Biochemist: The target is CbiX from Actinoplanes, a cobalamin (vitamin B12) biosynthesis protein, or possibly one domain of it. The binder is a 92-residue minibinder.

Target sequence: MTGTLVAVAHGTRSAAGQAQIRELVGRVALRLPGVDVRLAYVDVQQPYVGDAVPRPGAVIVPLLLSTGYHVRVDIAEAAARTGAVVTAPLGPDPALVHSLRAGIAAGGSDAVVLAAAGSSDPGWRADVDRIAGQLGATVAYTSGAERRVPEVVAGLRDRGARRVTVAAYLLAEGLFYRSLHRAGADAVTPPLCAGPAVEDIVVARYLSTDLTTVPERL

Starting binder: SDRPDRMREKFRDFRRDYRRREEGEMSDEDLDEQFELFSDDIGYIRHEAGEDGDLAALVEAYRAAKADDEASTEEKFSLLRRVFARFLGLDD

Backbone model:
Amino acid sequence: MTGTLVAVAHGTRSAAGQAQIRELVGRVALRLPGVDVRLAYVDVQQPYVGDAVPRPGAVIVPLLLSTGYHVRVDIAEAAARTGAVVTAPLGPDPALVHSLRAGIAAGGSDAVVLAAAGSSDPGWRADVDRIAGQLGATVAYTSGAERRVPEVVAGLRDRGARRVTVAAYLLAEGLFYRSLHRAGADAVTPPLCAGPAVEDIVVARYLSTDLTTVPERL
Amino acid sequence: SDRPDRMREKFRDFRRDYRRREEGEMSDEDLDEQFELFSDDIGYIRHEAGEDGDLAALVEAYRAAKADDEASTEEKFSLLRRVFARFLGLDD
């Protein structure tokens, strides 16, 4: 073993989402022969990140679309206890925007909705607005009080859109991803982790963090 | 910060969905996934709790219940409600 990568997922009760995350980590492991690639979680599933990071020299790659509280607190605490280095999370990242564009092009649409998880975090909402601007998309949320996906799709159709694609800014399968298929759109892009972009980002985050340069203290 | 107000709105919507589950209009599996909406909020609340040991204990009980395959949806909802009631001052 020349190093350890600890991929840290959110955790979910969705069996399909769990399988997609395991498959993603499996693909990462195949691309990093000789690296000990592990999967841990911040919530719901075990092992928790706090119990899963070996000492010393581990690289933690958050499988998260933002630098929310989990990166700043849960993952940072595990890194502090073990001397591990924490990389940037998956997003925002140009490779994710490229993946969304490819999915949108495949749908052949004249209007696009960027669908994202509802969040209390203003930083997340700002990121979603920025990504939507890059895509020429209208923002909608899978939860919360405002700008729900079915309502936004219906509004676009009322304004003359004939082919509406939902660009899913969601990592994996789950309740919120499934709900997109009931929103009245003509197409829904795949979850981000199903394509190559997320796998590429994880490998790149790890390789840019050489274990021989990881400080003994964080 | 408007984060507490957005949390109130999000939790209000979740309580509606919880009632729909009790009425047979939403599956336990779908509702169990909705707890994931609050994971970052729980982290925020735990950090903001500071020295409030009772709130910290509720947060830890809630997180343990989410990880317990044997914990019921009712148990998880009850714990989440108690966390939010203490932090946000919500009536139950």
């Amino acid at each position: 073993m020349t190093g350890t990568l600890v991929a840290v997922a959110h955790g979910t009760r969705s069996a399909a989402g769990q399988a997609q995350i395991r498959e993603l980590v499996g693909r990462v492991a195949l691309r990093l022969p000789g690296v000990d690639v592990r999967l841990a979680y911040v919530d719901v599933q075990q092992p928790y990140v706090g119990d899963a990071v070996p000492r010393p020299g581990a690289v933690i790659v958050p499988l998260l679309l933002s630098t929310g509280y989990h990166v700043r607190v849960d993952i940072a605490e595990a890194a502090a206890r073990t001397g591990a280095v924490v990389t940037a999370p998956l997003g925002p990242d140009p490779a994710l925007v490229h993946s969304l564009r490819a999915g949108i092009a495949a749908g052949g649409s004249d209007a696009v909705v960027l669908a994202a998880a509802g969040s209390s975090d203003p930083g997340w909402r700002a990121d979603v607005d920025r990504i939507a601007g890059q895509l020429g998309a209208t923002v909608a949320y899978t939860s919360g009080a405002e700008r729900r996906v079915p309502e936004v799709v219906a509004g676009l159709r009322d304004r003359g859109a004939r082919r509406v694609t939902v660009a899913a800014y969601l990592l994996a399968e789950g309740l919120f991803y499934r709900s997109l298929h009931r929103a009245g759109a003509d197409a829904v892009t795949p979850p981000l982790c199903a394509g190559p972009a997320v796998e590429d980002i994880v490998v790149a985050r790890y390789l840019s963090t050489d274990l021989t340069t990881v400080p003994e203290r964080l | 910060s408007d984060r507490p107000d957005r949390m109130r709105e999000k939790f209000r919507d979740f309580r509606r969905d919880y009632r729909r589950r009790e009425e047979g209009e939403m599956s336990d599996e779908d509702l169990d996934e909705q707890f994931e909406l609050f994971s970052d909020d729980i982290g925020y609340i735990r950090h903001e709790a500071g020295e409030d040991g009772d709130l910290a204990a509720l947060v830890e009980a809630y997180r343990a219940a989410k990880a317990d395959d044997e914990a019921s949806t009712e148990e998880k909802f009850s714990l989440l409600r108690r966390v939010f009631a203490r932090f946000l001052g919500l009536d139950d």

What does the site look like?

Structural biologist: It mixes loops and helices. Target loops supply His10 to Ser14, Val42 to Val44 and Gly118 to Asp121, while helices supply Tyr69, His70, Leu175, Phe176 and Arg178. All structures and binding changes here are computational predictions, not observations.

Biochemist: With the starting binder as the reference, can you tell me whether D69G improves affinity?

Structural biologist: No, predicted affinity drops sharply. Binder Asp69, in a loop, forms a salt bridge with target Arg13. Glycine removes the charge and may loosen the loop. Either could matter, but the variant has no reliable pose to inspect.

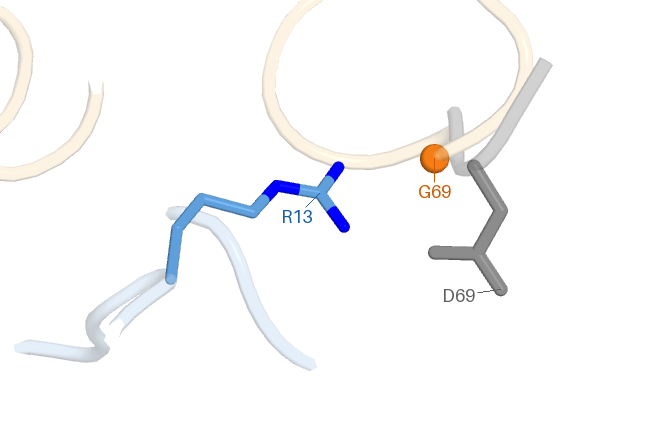
D69G laid onto the reference pose near target Arg13, with the old side chain gray, the new residue orange and target residues blue. Dashes in these pictures mark polar contacts in a single prediction; the text goes by what most predictions agree on, which may be fewer bonds.

Biochemist: Is the E33S/Y44F variant a stronger binder than the reference?

Structural biologist: No, it is predicted to be far weaker. In helix 2, binder Glu33 hydrogen-bonds to the backbone of target Leu175 and pairs with target Arg178, while binder Tyr44 rests against target Tyr69. Serine is short and uncharged, and phenylalanine lacks the hydroxyl. No convincing complex emerges, and I can't divide the blame.

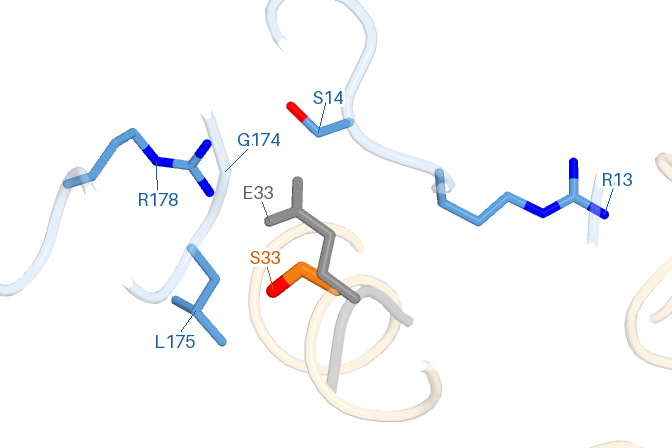
E33S laid onto the reference pose, with target Arg13, Ser14, Gly174, Leu175 and Arg178.

Biochemist: Does E36T/S39H improve binding, or is it a liability?

Structural biologist: It's a major predicted liability. Both positions are in helix 2. Binder Glu36 hydrogen-bonds to target Thr12 and the Arg13 backbone, and binder Ser39 to target His10, Asp43 and His70. Threonine may fall short, or histidine may crowd the serine's polar niche, but the variant's placement is too uncertain to tell.

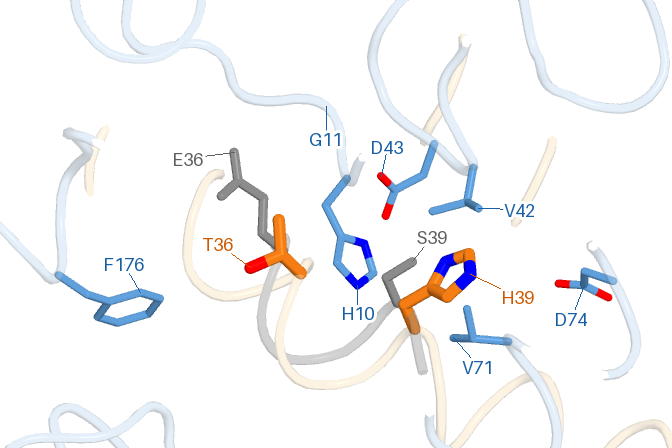
E36T/S39H, with target residues including His10, Gly11, Asp43 and Asp74.

Biochemist: Does affinity improve with D40S?

Structural biologist: No, computed affinity falls steeply. Binder Asp40, in helix 2, lies against target Tyr69 and hydrogen-bonds to its backbone. Serine removes a possible repulsion from target Asp121, yet the variant finds no dependable pose. I infer that the carboxylate's hydrogen bond is worth more than that repulsion costs.

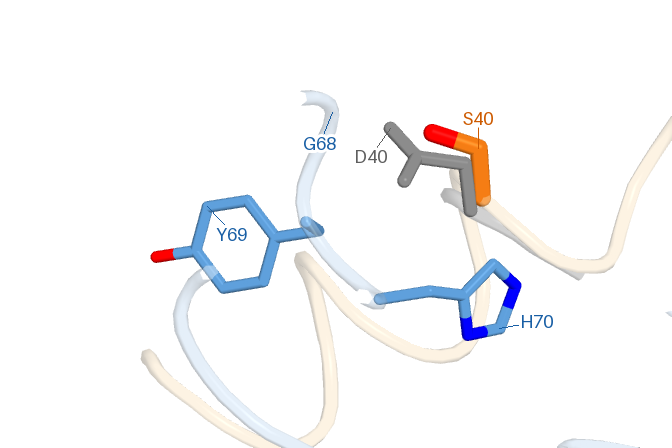
D40S laid onto the reference pose, with target Gly68, Tyr69 and His70.

Biochemist: Is R3F stronger than the reference?

Structural biologist: No, it is predicted to be equivalent. Binder Arg3, in helix 1, touches target Ser120, whereas phenylalanine finds no lasting partner, so that contact seems dispensable. Binder Asp40 loses its backbone bond but settles against target Gly68 and His70, so its snug fit may matter as well as that bond. The reference stays.

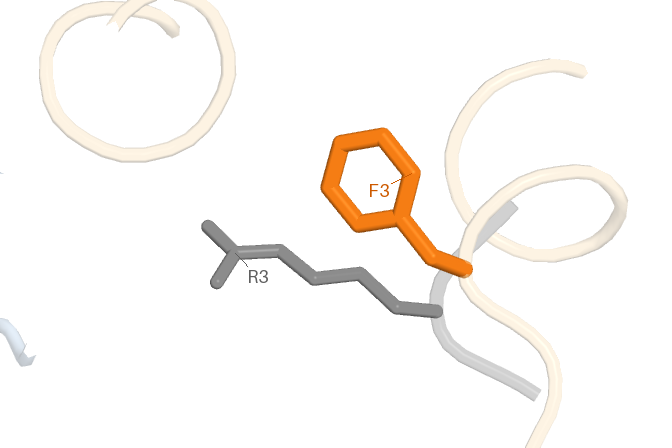
R3F, with the old binder laid onto the new pose and no target residue close enough to draw.

Biochemist: Is E36Q/L37V a help or a liability?

Structural biologist: It's a liability in the prediction. Binder Gln36 bonds to the backbone of target Gly11, giving up the glutamate's bonds to target Thr12 and Arg13. Next to it, the binder's smaller Val37 keeps target Phe176 but loses Ser143. Salt bridges to target Arg178 and Asp74 also go, and new helix 1 contacts apparently don't compensate.

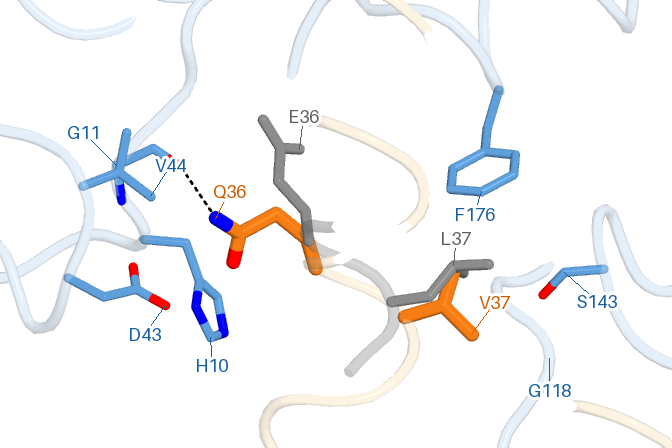
E36Q/L37V, with target residues including Gly11, Val44, Ser143 and Phe176.

Biochemist: Can you tell me whether D40W raises affinity?

Structural biologist: No, modelled affinity drops a long way, with no trustworthy pose. Tryptophan puts a bulky ring where binder Asp40 meets the backbone of target Tyr69. Since a smaller and a larger residue both fare badly, the spot probably favors aspartate's combination of size and charge.

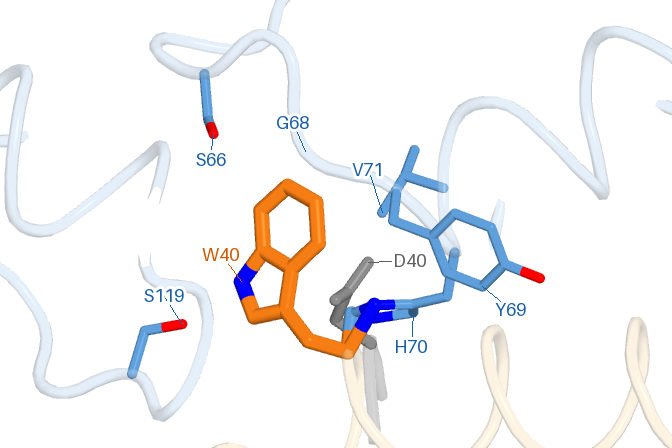
D40W, with target residues including Gly68, Tyr69, His70 and Ser119.

Biochemist: Is the K66R variant a stronger binder?

Structural biologist: Yes, it is predicted to be stronger, and it becomes the reference. Binder Lys66, in helix 3, has a salt bridge with target Asp43. Arginine gives that up, keeps the main-chain hydrogen bond to target Arg13, and lies against target Arg13 and Val44. Binder Arg63 now pairs with target Asp43, and binder Asp32 with target Arg13. The broader packing and new pairings plausibly outweigh bringing positive charges together.

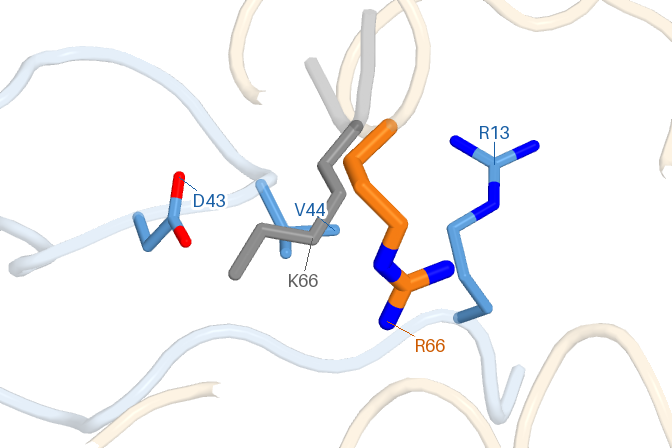
K66R, with target Arg13, Asp43 and Val44.

Biochemist: Does D32S/E36L improve binding or hurt it?

Structural biologist: It hurts predicted binding badly. In helix 2, binder Ser32 still touches target Arg13 but cannot keep the salt bridge. Binder Leu36 contacts target His10, Gly11, Thr12 and Val44, with none of the glutamate's hydrogen bonds. Covering a polar loop without satisfying it may be costly, though either substitution could be responsible.

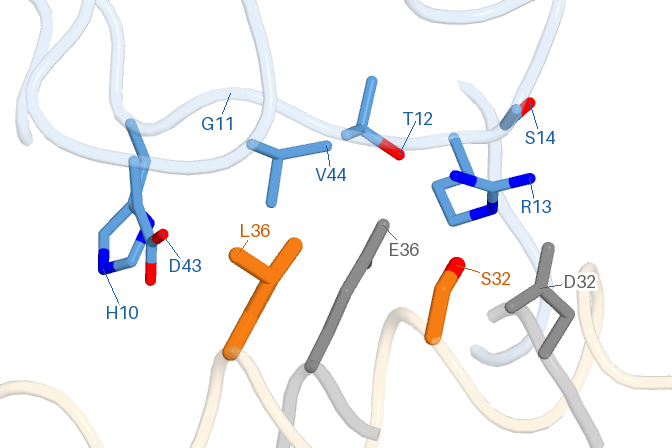
D32S/E36L, with target His10 to Ser14, Asp43 and Val44.

Biochemist: Does affinity improve with E36N/G43A?

Structural biologist: Yes, predicted affinity improves, and both substitutions enter the reference. Binder Asn36 only grazes the target, but binder Glu33 takes over the bonds to target Thr12 and the Arg13 backbone, releasing target Arg178. Binder Gly43 merely brushes target Tyr69, whereas alanine sets a methyl against target His70 and should steady helix 2. Either substitution, or both, could supply the gain.

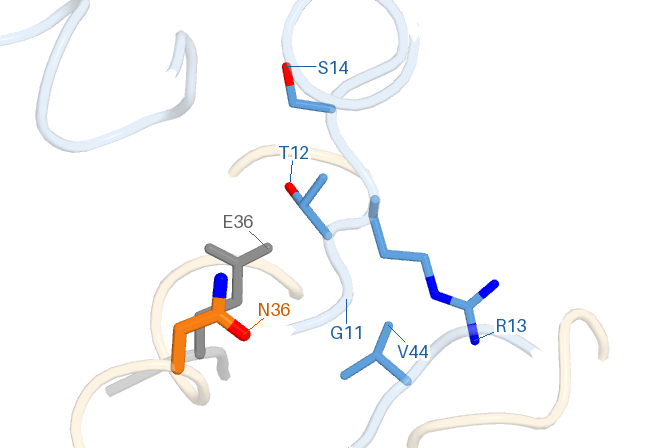
E36N, with target Gly11 to Ser14 and Val44.

Biochemist: Is L37V alone stronger than this reference?

Structural biologist: No, the two are computed to be equivalent, so leucine stays. Binder Val37 again keeps target Phe176 and loses Ser143, suggesting that a smaller hydrophobic side chain suffices. That casts suspicion on the glutamine in E36Q/L37V, although the background differs.

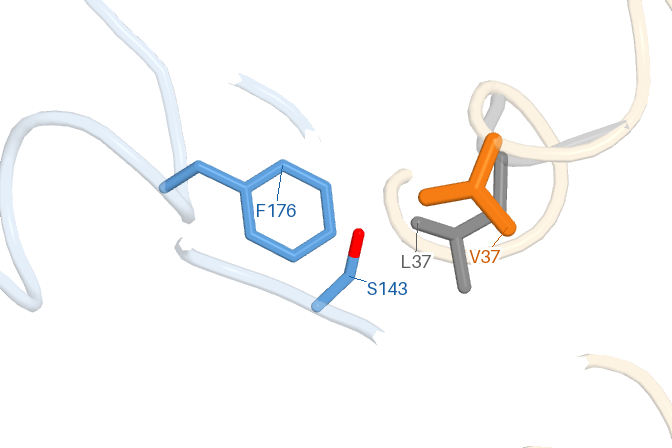
L37V, with target Ser143 and Phe176.

Biochemist: Does R6I improve binding, or is it a liability?

Structural biologist: It improves predicted binding and is carried forward. Binder Arg6, in helix 1, touches target Ser120 but sits near the positive target Arg125. Isoleucine keeps the contact without the charge, so relief of repulsion is a reasonable explanation. Binder Ser39 also regains hydrogen bonds to target His10 and His70, while binder Leu37 slips off target Phe176.

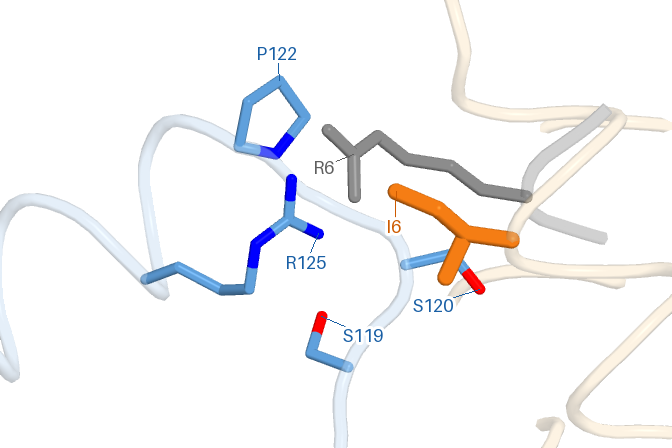
R6I, with target Ser119, Ser120, Pro122 and Arg125.

Biochemist: Can you tell me whether Q34F/A67R increases affinity?

Structural biologist: No, affinity is expected to drop. In helix 2, binder Phe34 keeps the glutamine's contact with target Leu175 and adds Phe176. In helix 3, binder Arg67 trades alanine's contact with target Val44 for the Val42 backbone, Asp43 and Tyr48. However, binder Ser39 loses its bonds to target Asp43 and His70, and binder Glu33 its bond to the target Arg13 backbone. Those losses may outweigh the additions.

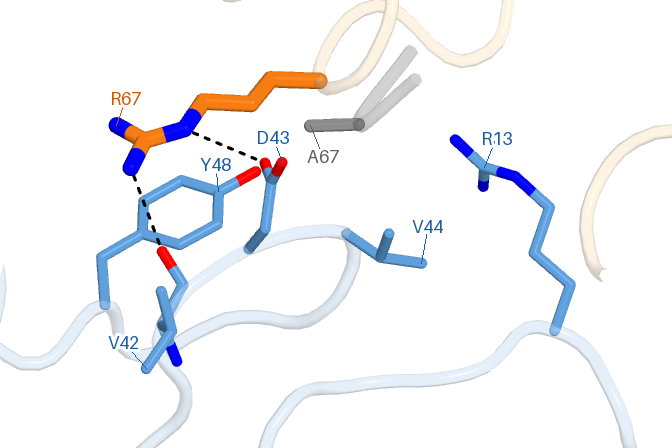
A67R, with target Arg13, Val42, Asp43, Val44 and Tyr48.

Biochemist: Is the E29S variant stronger than the reference?

Structural biologist: No, it is modelled as equivalent and isn't kept. Binder Glu29, in helix 2, leans on target Arg13 and Ser14 without a salt bridge. Serine instead hydrogen-bonds to the backbone of target Arg13, apparently an even exchange.

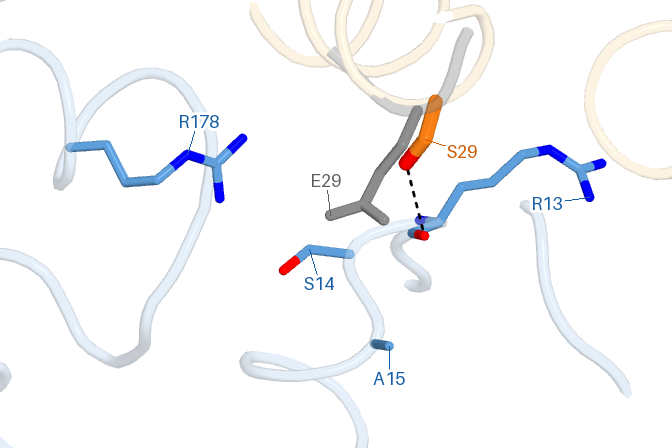
E29S, with target Arg13, Ser14, Ala15 and Arg178.

Biochemist: Is Q34F by itself a benefit or a liability?

Structural biologist: Neither; it's predicted to be neutral, so glutamine stays. The ring suits the hydrophobic target Leu175 and Phe176, and binder Leu37 regains target Phe176. But binder Glu33 again loses its bond to the target Arg13 backbone, which may cancel the extra packing.

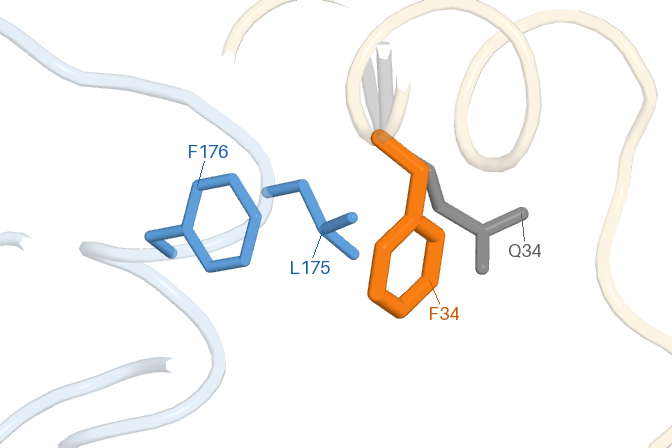
Q34F, with target Leu175 and Phe176.

Biochemist: And does A67R alone improve affinity?

Structural biologist: No, computed affinity drops, so this substitution is enough to explain the decline with Q34F/A67R. Binder Arg67 again leaves target Val44 and pairs with target Asp43, while binder Ser39 loses its bonds to target Asp43 and His70. Those losses don't appear with Q34F alone. The arginine probably competes for that aspartate, disrupting a useful network to make its salt bridge.

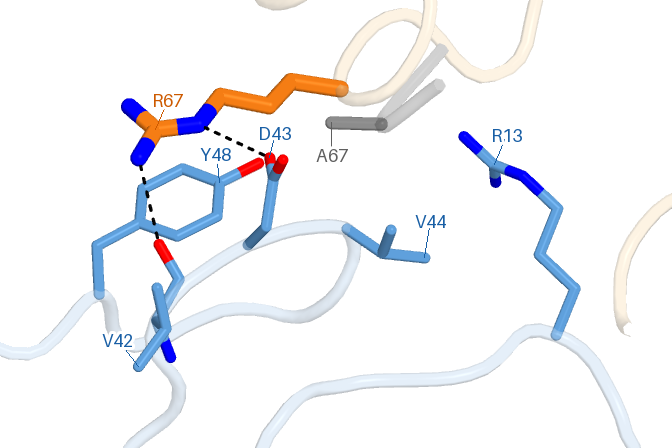
A67R, with target Arg13, Val42 to Val44 and Tyr48.

Biochemist: Is L37V/F84M a stronger binder?

Structural biologist: No, the prediction is about level, and the reference stands. Binder Val37 touches target Phe176 where leucine touches Ser143, consistent with the earlier tolerance for valine. Binder position 84, in helix 4, has no persistent target contact as either phenylalanine or methionine.

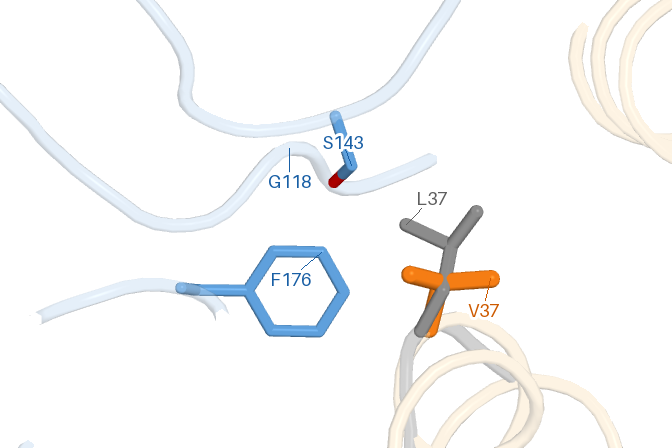
L37V, with target Gly118, Ser143 and Phe176.

Biochemist: Does E33F improve binding, or is it a liability?

Structural biologist: It's a severe predicted liability. Binder Glu33 links separate parts of the target, hydrogen-bonding to Thr12 and the backbones of Arg13 and Leu175. Phenylalanine still lies against target Ser14, Gly174 and Leu175 but can make none of those bonds, and binder Glu29 loses its contacts too. Polar bonding seems essential here, which would also fit E33S/Y44F.

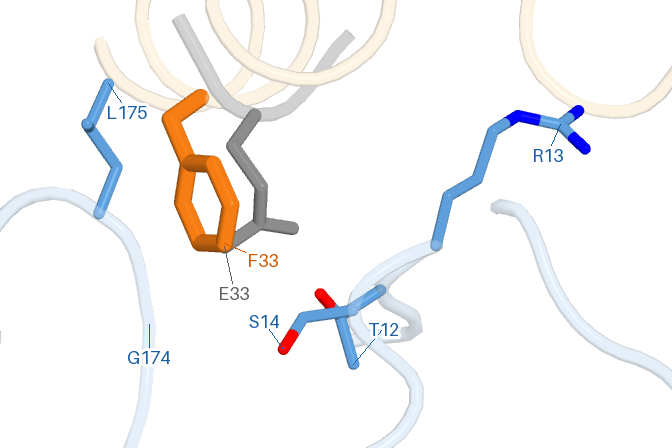
E33F, with target Thr12, Arg13, Ser14, Gly174 and Leu175.

Biochemist: Which design comes out best overall?

Structural biologist: The one carrying R6I/E36N/G43A/K66R. It is predicted to bind far better than the starting binder, and its modelled interface is well defined.

Final binder: SDRPDIMREKFRDFRRDYRRREEGEMSDEDLDEQFNLFSDDIAYIRHEAGEDGDLAALVEAYRAARADDEASTEEKFSLLRRVFARFLGLDD

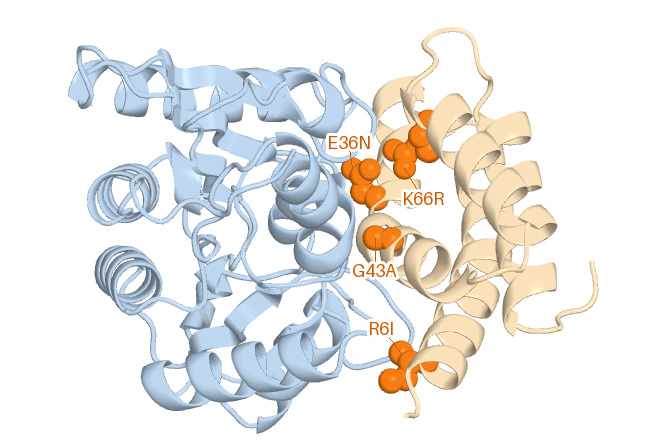
The final complex, with the target pale blue, the binder pale orange and side chains that differ from the start as orange spheres.

Biochemist: So what does this target want from a binder?

Structural biologist: The predictions favor a polar face on helix 2. Binder Glu33 bridges the target's Thr12 loop and Leu175, binder Asp40 fits against target Gly68 and Tyr69, and binder Ser39 bonds to target His10, Asp43 and His70. Target Arg13 is met by carboxylates from binder Asp69 and Asp32, although the evidence for Ser39 and Asp32 comes only from paired substitutions.

Around that core, they favor binder Arg66 against target Val44, an uncharged binder Ile6 near target Arg125, and binder Asn36 together with Ala43. Binder positions 3, 29, 34, 37 and 84 tolerate the replacements tried, without gain.

They argue against glycine at binder position 69, serine or tryptophan at 40, phenylalanine at 33 and arginine at 67. Extra packing or a new salt bridge tends not to pay here when it displaces existing hydrogen bonds.